Edits to an antibody Fv against a prophage regulatory protein

The target is a prophage regulatory protein from Alphaproteobacteria, or possibly one domain of it: MQILMKTPDVCAATGMKRPTLYEHMAKGLFPRPIKLGPKLATWPQAEVARMNAARIAGKDEEEIKALVVALTSERKNCV

The starting Fv, numbered sequentially along each chain, is: VH: QVQLVQSGGEVKKPGASVKVSCKASGYTSSDLSISWVRQAPGQGLEWMGWINSDQGIIKYAQKVQGRVSMTIDTHTSTANMELRSLRSDDTAVYYCAKTVVFYDRSILTLSISVWGQGTTVTVSS VL: DVVMTQSPLSLPVTLGQPASISCRSSQSLVDSLGNSLLSWFQQRPGQSPRRLIYKASDRDSGVPDRFSGSGSGTDFTLKISRVEAEDVGVYYCMQNLQLPPTFGGGTKVEIK

Predicted complex (target, then binder):
């Protein structure tokens, strides 16, 4: 079962504060949210886990950007 | 920081083979993505191919297709390139380079970033 | 294959002055997201290449801000705002929109 996380949950899981999270999204360093409504931004928990794992592994900025592209592309393959 | 250290230079006769190795350090993952690029004396850069251990994908430049083999040993974090049936115009410095792969659906692009120090291969009679 | 053409082939420069290197591709390097997939590399004498710029204008980590890339589509420029002695070497552009990635012929920068 895939859990969709809201902004506070993502901030807690990643250790980023909200302004940093949005800065990373703008730079392509974190996936953009799936909007379930006009004010309901969510992220698949698996994507957040993948991002954390890449950071822990010491992936560089370009590798992080490549992961973001891959994760976003994979959303289009979900049933 | 990823560092790539290559094997030493070699002198070969025409018709022989050469194997150049490239050891990666600074990775916390066993996955490697490595391009091989060569530079003939006084000349520019020529991409030879790319190998990705994560997905087992290999692409060779058409010019060297059939003469080149690329492998990765994930246990030792070492990429290897073998070039067979050497000719004098294979004389060059051979570089390995860290390559980041961007996939968006079926579109694949290769971003070449950190380079090894180079391995000089001289092919002479 | 995409052909990359650099000019000039040789660029003598005075220390402290700006330098500009041109790269032209035989076809557009713009991807579906609007990025131009063009990189710049510096090869100092006796050394391996070092990436300076990717995606036409994004400076790689640790690259001095006197280096800047510009351009889109088929025409690209690498600028050095103030040339230093350590900037001597050969500069290459590379496209990575299509396989195989292809390089320009190089521009030799030297101090006059």
């Amino acid at each position: 079962m895939q859990i969709l996380m809201k902004t506070p949950d993502v901030c807690a899981a990643t250790g980023m504060k909200r302004p940093t999270l949005y800065e990373h999204m703008a730079k392509g360093l974190f996936p953009r949210p799936i909007k379930l409504g006009p004010k309901l931004a969510t992220w698949p928990q698996a994507e957040v886990a993948r991002m954390n794992a890449a950071r822990i592994a010491g992936k560089d900025e370009e590798e992080i950007k490549a992961l973001v592209v891959a994760l976003t592309s994979e959303r289009k393959n979900c049933v | 920081q990823v560092q790539l250290v290559q094997s030493g230079g070699e002198v070969k006769k025409p018709g022989a083979s050469v194997k150049v190795s490239c050891k990666a350090s600074g990775y916390t993952s066993s996955d490697l993505s490595i391009s091989w690029v060569r530079q003939a004396p006084g000349q520019g850069l020529e991409w030879m191919g790319w190998i990705n251990s994560d997905q087992g994908i290999i692409k060779y430049a058409q010019k060297v297709q059939g003469r080149v083999s690329m492998t990765i040993d994930t246990h030792t974090s070492t990429a290897n390139m073998e070039l067979r049936s050497l000719r004098s115009d294979d004389t060059a410095v051979y570089y390995c380079a860290k390559t980041v792969v961007f996939y968006d659906r079926s579109i694949l692009t290769l971003s070449i970033s950190v380079w090894g120090q180079g391995t000089t291969v001289t092919v002479s009679s | 294959d995409v052909v990359m053409t650099q000019s000039p082939l040789s660029l003598p420069v005075t220390l402290g002055q700006p330098a500009s290197i041109s790269c032209r591709s035989s076809q557009s390097l713009v991807d579906s997201l609007g990025n131009s997939l063009l990189s710049w590399f510096q090869q100092r004498p006796g050394q391996s290449p070092r990436r300076l710029i990717y995606k036409a204008s994004d400076r790689d980590s640790g690259v001095p801000d006197r280096f800047s890339g510009s351009g889109s589509g088929t025409d690209f420029t690498l600028k050095i705002s103030r040339v230093e002695a350590e900037d001597v070497g050969v500069y290459y552009c590379m496209q990575n929109l299509q396989l195989p990635p292809t390089f320009g012929g190089g521009t030799k920068v030297e101090i006059k």

Every structure here is predicted, and every effect comes from comparing computed interfaces, not from measurement.

The first mutant is heavy K98R/S111L, and the predicted effect on binding is unfavorable. In the starting design, our reference, heavy Lys98 in CDR-H3 forms salt bridges with the target's Asp60 and Glu63 and lies against Glu63. Heavy Ser111, in the same loop, hydrogen-bonds to target Glu62. The mutant cannot be placed on the target with confidence. Arginine keeps the positive charge but has a broader tip, while leucine has no hydroxyl to offer a carboxylate. Either could be the trouble, and the paired edits do not tell us which.

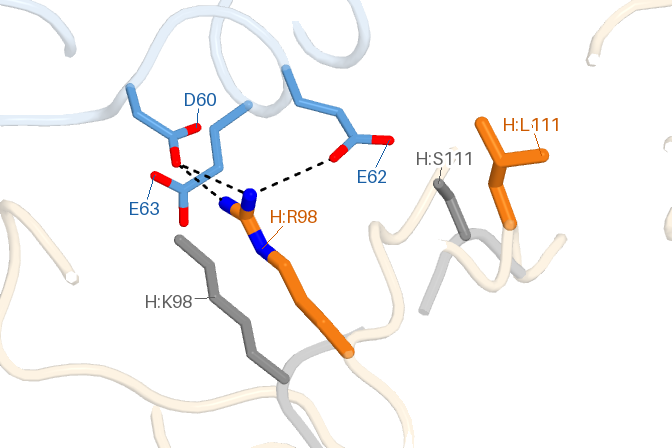
Heavy K98R/S111L near target Asp60, Glu62 and Glu63, with old side chains in gray, new ones in orange and target residues in blue. Each close-up shows one of several predicted models, with close polar atoms joined by dashes; the text follows the consensus of the predictions, so the two can differ.

Heavy K98N with light D58K is predicted to leave the binder holding the target less tightly. Asparagine is shorter than lysine and neutral, so it cannot reproduce the salt bridges to target Asp60 and Glu63. Light Asp58, in CDR-L2, only brushes target Lys65, but a lysine there would bring like charges close. No reliable pose emerges. Both edits plausibly spoil the charge matching, though neither is tested alone.

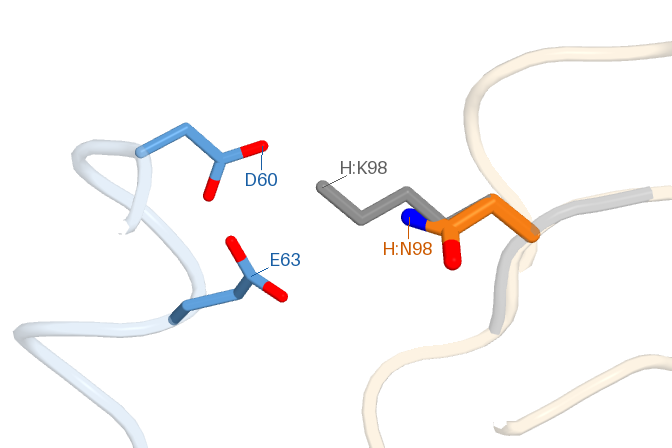
Heavy K98N beside target Asp60 and Glu63, with the mutant laid onto the reference pose.

After heavy S29D/Y103I, the binder is expected to bind much as before. Heavy Ser29, in CDR-H1, grazes target Lys59, and the aspartate that replaces it makes no lasting contact. It is nearby heavy Asp31 that picks up a salt bridge with Lys59. In CDR-H3, heavy Tyr103 skims target Val69, Ala70 and Ser73, and isoleucine still skims the first two. Both positions lie at the margin of the interface, and the new salt bridge brings no evident net gain. The reference stays.

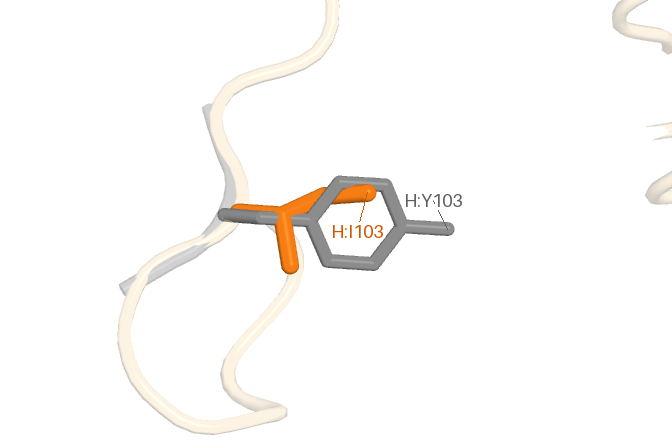
Heavy Y103I, with no target residue near enough to be drawn.

For heavy Y27F/V100A, the computed call is neutral. Removing the hydroxyl from heavy Tyr27 in CDR-H1 trades a faint contact with target Glu63 for one with Ala57. Heavy Val100, in CDR-H3, rests against both Glu62 and Glu63, whereas the smaller alanine reaches only Glu63. The pose also shifts. Heavy Lys98 stops packing against Glu63, and heavy Phe102 against Lys65. In return, light Arg51 gains a salt bridge with target Asp60, and light Lys55 is no longer close to the like charge of Lys65. Gains and losses may roughly cancel, and the edits are not kept.

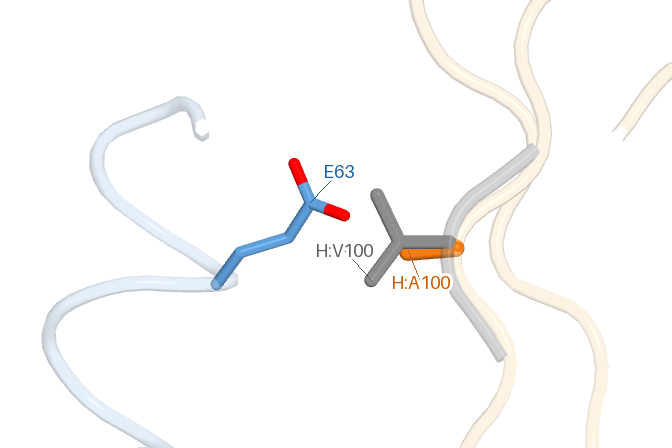
Heavy V100A beside target Glu63, with the old binder laid onto the new pose.

Heavy S111N is predicted to weaken binding. The serine hydroxyl hydrogen-bonds to target Glu62, and with asparagine the model finds no dependable pose. An amide can donate hydrogen bonds too, so polarity alone seems insufficient. Since the mutant carrying leucine here also lost its pose, a reasonable inference is that this spot needs a small side chain with its donor at just the right reach.

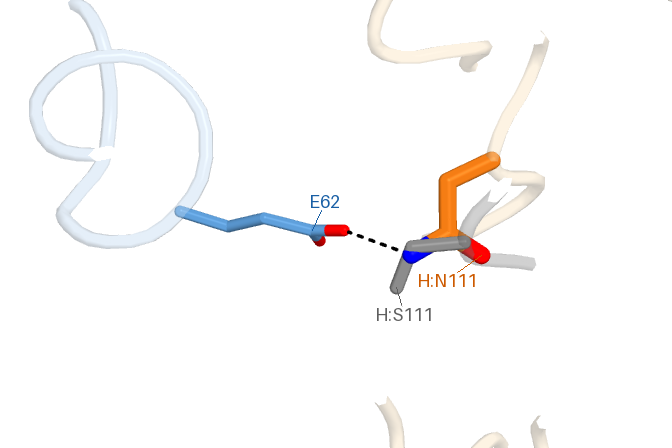
Heavy S111N beside target Glu62.

With heavy V101I and light Y54E, the binder is predicted to bind more loosely. Heavy Val101, in CDR-H3, only just reaches target Ala66. Light Tyr54, a framework residue, sits lightly against target Glu61, Glu62 and Lys65. The mutant has no trustworthy pose from which to read new contacts. A glutamate facing two target glutamates is an obvious suspect, even with a lysine nearby, but the larger isoleucine could contribute.

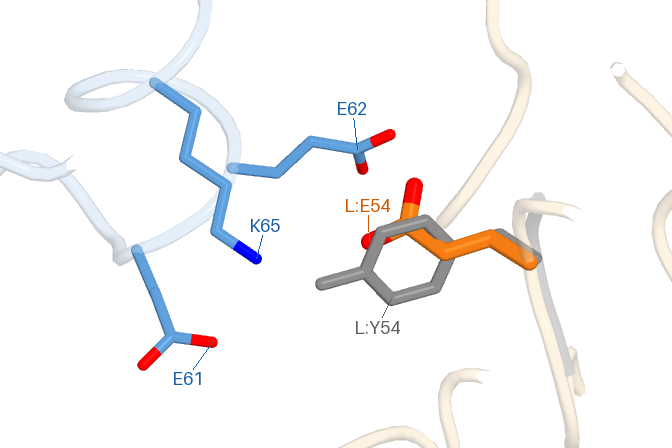
Light Y54E near target Glu61, Glu62 and Lys65, with the mutant laid onto the reference pose.

Heavy S29L comes out neutral for predicted binding. Where serine grazed target Lys59, leucine packs against the target's Glu23, His24 and Leu29, in a different pose altogether. An exposed hydrophobic side chain may simply favor another patch of surface. These contacts belong to another arrangement and cannot be counted as additions to the existing interface, so the reference is unchanged.

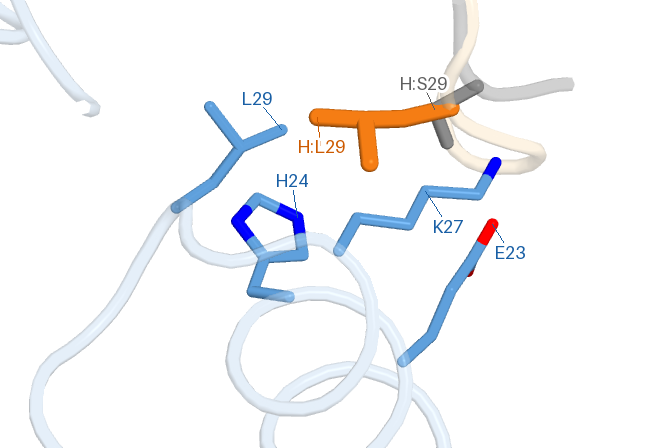
Heavy S29L near target Glu23, His24, Lys27 and Leu29, with the old binder laid onto the new pose.

Heavy D104Y with light L37Q is expected to make the binder grip more tightly. Heavy Asp104, in CDR-H3, makes only glancing contact with target Val69 and Ser73, while tyrosine packs against both. Other contacts fill in around it: heavy Phe102 and light Leu33 now pack on Val69, and heavy Arg105 on target Lys76. An aromatic ring suits an exposed valine better than a carboxylate, which prefers to stay in water. Light position 37, in CDR-L1, has no persistent target contact as either residue. That points toward the tyrosine, although this mutant does not separate the two. Both edits enter the new reference.

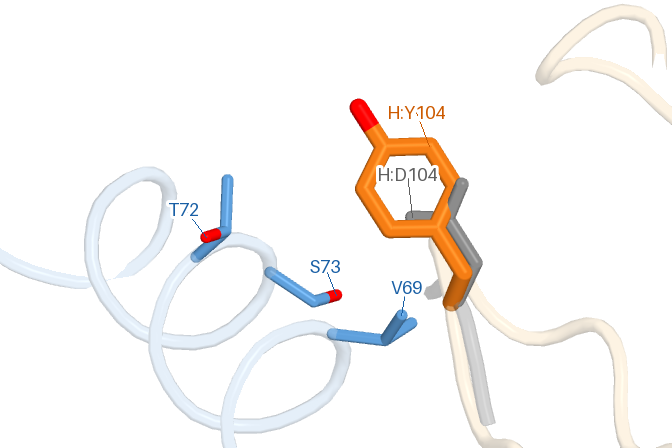
Heavy D104Y against target Val69, Thr72 and Ser73.

After heavy S113T, the modelled binding is looser. Serine and threonine at this CDR-H3 position both make only marginal contact with target Glu62, so the contacts do not explain the loss. The extra methyl group might disturb the base of the loop, but that is conjecture. Serine stays.

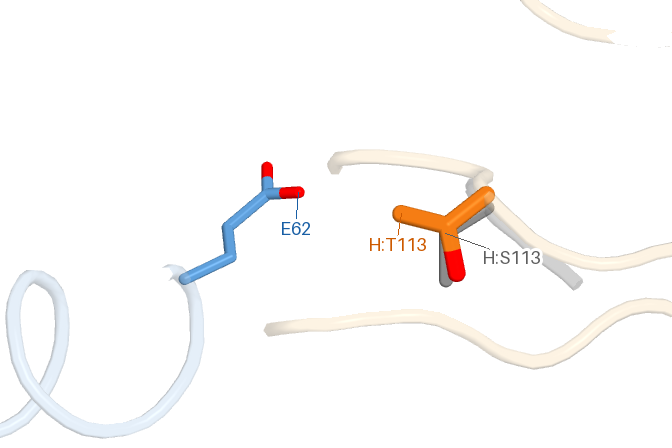
Heavy S113T near target Glu62.

The prediction for light L33I is neutral. Light Leu33, in CDR-L1, packs against target Val69, and isoleucine, which branches closer to the backbone, only brushes it. Thinning this contact has little apparent cost, which suggests that it plays a supporting role. The reference keeps leucine.

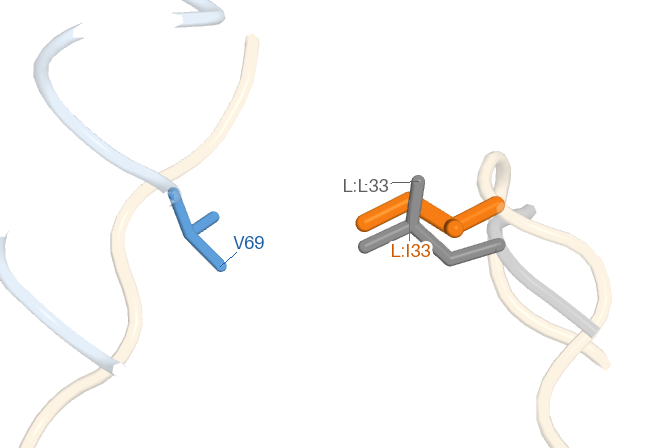
Light L33I beside target Val69.

Heavy F102L/Y104D is predicted to leave the binder far less tightly bound. In the reference, heavy Phe102 lies along the target helix over Glu62, Lys65, Ala66 and Val69, and heavy Tyr104 continues the coverage over Val69 and Ser73. With both rings gone, no convincing pose remains. The starting design did dock with Asp104, so leucine at 102 may add damage of its own, but the shares cannot be assigned.

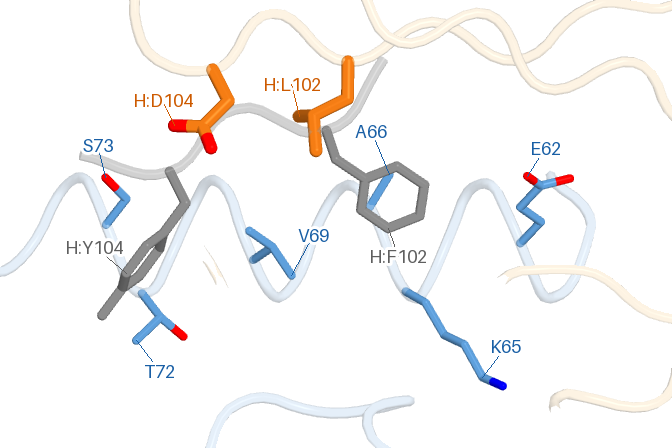
Heavy F102L/Y104D along target Glu62, Lys65, Ala66, Val69, Thr72 and Ser73.

After heavy F102Y with light Y54R, the binder is expected to hold on more loosely. Heavy Tyr102 keeps the packing on target Glu62 and Ala66 but loses that on Lys65 and Val69. Light Tyr54 hydrogen-bonds to Lys65 in the reference, whereas arginine lies against Glu62 and puts a positive charge near that lysine. Heavy Arg105 also stops packing on target Lys76. Reduced coverage of the helix and charge repulsion are both plausible causes.

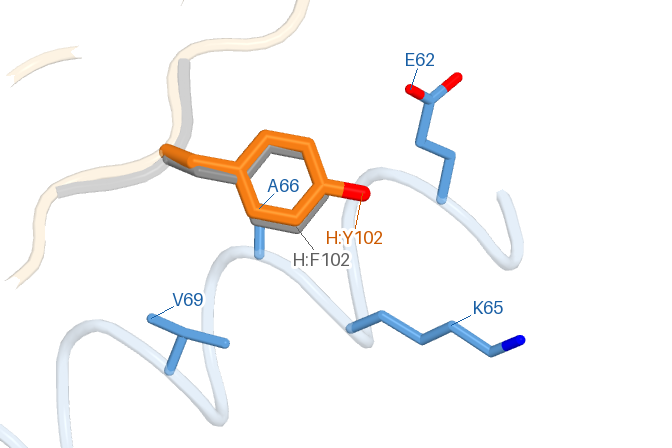
Heavy F102Y beside target Glu62, Lys65, Ala66 and Val69.

For heavy F102W, the predicted effect is favorable. Tryptophan preserves the phenylalanine's packing on target Glu62, Lys65, Ala66 and Val69 and adds a hydrogen bond to Glu62. Light Tyr54 also settles against Glu62, while heavy Arg105 gives up its packing on Lys76. Indole seems well matched to this mixed surface: its broad face can cover alanine, valine and the carbon stems of the charged residues, while its NH can donate to a carboxylate. As the only edit, it earns the credit, and this mutant becomes the reference.

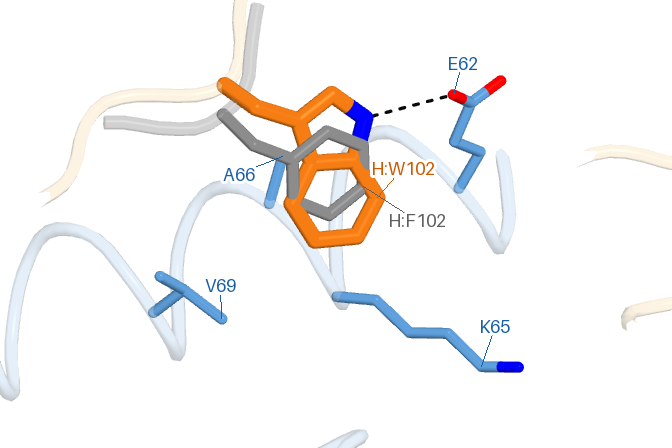
Heavy F102W against target Glu62, Lys65, Ala66 and Val69.

Heavy R105E with light Y54L loosens the computed binding. Heavy Arg105, in CDR-H3, makes a backbone hydrogen bond to target Ser73 and sits close to the like-charged Lys76. Glutamate keeps that bond, packs against Lys76 and forms a salt bridge with it. Light Leu54 packs on target Glu62, as tyrosine did. On paper this looks like a gain, so the contacts do not account for the result. An exposed salt bridge may be worth little, or losing the tyrosine ring may cost more than it appears to. Neither edit is kept.

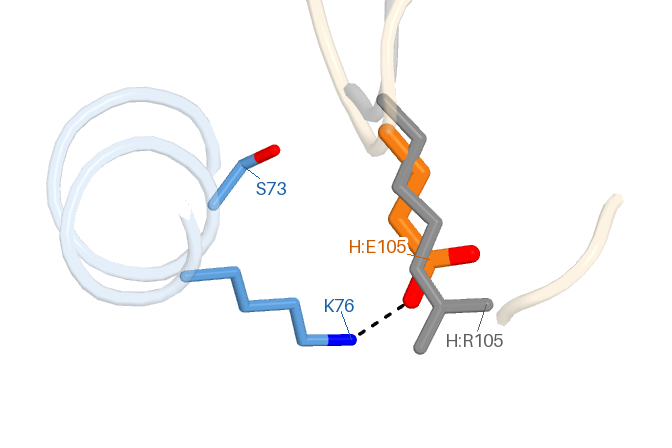
Heavy R105E near target Ser73 and Lys76.

After heavy Y104K, the binder is predicted to bind much more loosely. The tyrosine's packing on target Val69 and Ser73 disappears, and lysine finds no stable contact in its place. Heavy Arg105 also loses its backbone hydrogen bond to Ser73. Light Tyr54 gains a hydrogen bond to target Lys65, which evidently does not compensate. This single edit suggests that the ring both covers the helix and helps hold the neighboring backbone against it.

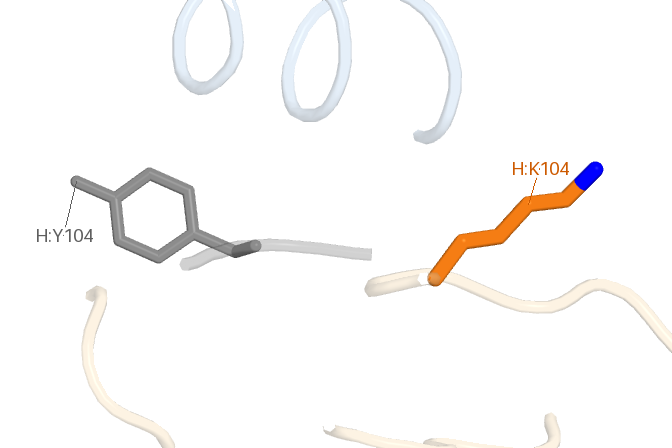
Heavy Y104K, with the old binder laid onto the new pose and no target residue near enough to be drawn.

The computed call on heavy Y104V is strongly unfavorable. Valine is hydrophobic and might seem a fair partner for target Val69, yet the mutant has no secure pose. It is probably too short to span Val69 and Ser73 as tyrosine does. Taken with aspartate and lysine, it implies that position 104 needs a broad, flat side chain, and that being uncharged is not enough.

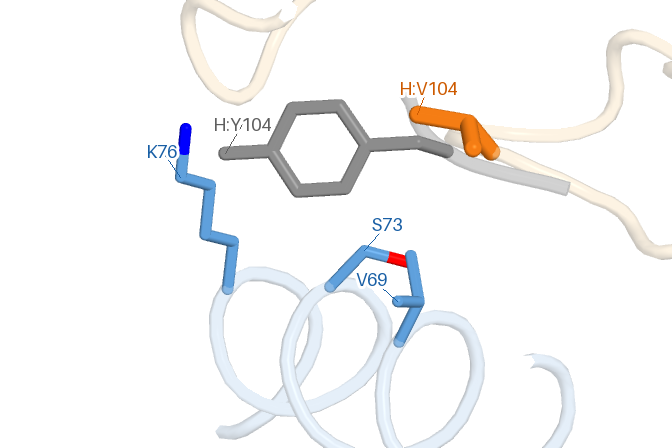
Heavy Y104V near target Val69, Ser73 and Lys76.

Heavy Y103K with light Q37L is predicted to leave the binder far more tightly bound. Heavy Tyr103 skims target Val69, Ala70 and Ser73, and lysine skims only Val69 and Ala70. Light position 37 returns to its starting leucine, still without a lasting target contact. Direct contacts do not explain so large a gain. Either edit might help the loops adopt their bound shape, but neither is isolated. Both are carried forward.

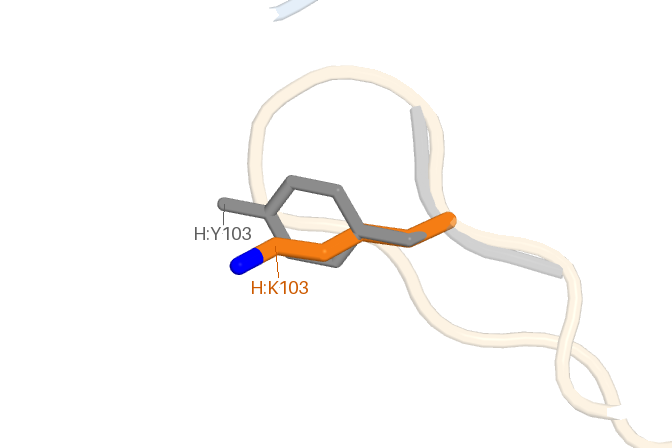
Heavy Y103K, with no target residue near enough to be drawn.

This mutant is the best design overall, with a confidently modelled interface and much better predicted binding than the start. Its net changes are heavy F102W/Y103K/D104Y.

The final sequence is: VH: QVQLVQSGGEVKKPGASVKVSCKASGYTSSDLSISWVRQAPGQGLEWMGWINSDQGIIKYAQKVQGRVSMTIDTHTSTANMELRSLRSDDTAVYYCAKTVVWKYRSILTLSISVWGQGTTVTVSS VL: DVVMTQSPLSLPVTLGQPASISCRSSQSLVDSLGNSLLSWFQQRPGQSPRRLIYKASDRDSGVPDRFSGSGSGTDFTLKISRVEAEDVGVYYCMQNLQLPPTFGGGTKVEIK

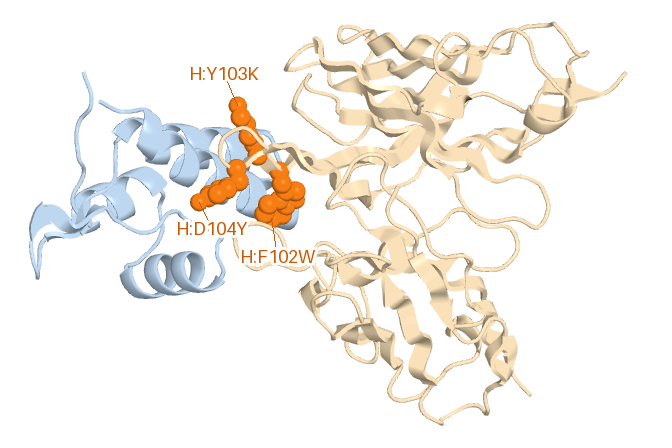
The whole final complex, with the target in pale blue, the binder in pale orange and the side chains that differ from the start as orange spheres.

The predictions favor a binder that covers the target helix from Glu62 to Ser73 with large aromatic side chains. Heavy Trp102 combines packing with a hydrogen bond to Glu62, and heavy Tyr104 spans Val69 and Ser73, with light Leu33 in support. These two heavy positions have the clearest evidence from single edits. Heavy Lys103 belongs to the best design, but its role is unresolved.

Around the rings, the favored design matches most of the nearby charges. Heavy Lys98 pairs with target Asp60 and Glu63, light Arg51 with Glu62, and light Asp58 with Lys65. Heavy Ser111 offers Glu62 a small hydroxyl, while heavy Val100 and light Tyr54 pack against that same glutamate. At the two ends, heavy Thr28 hydrogen-bonds to the backbone of target Ala57, and the backbone of heavy Arg105 bonds to Ser73.

The predictions argue against short or charged side chains at heavy 104 and against enlarging heavy Ser111 or Ser113. Replacing heavy Lys98 or light Tyr54 also looks risky, though those edits always came with a partner. New salt bridges at the rim, to target Lys59 or Lys76, bring no predicted gain in the mutants that form them.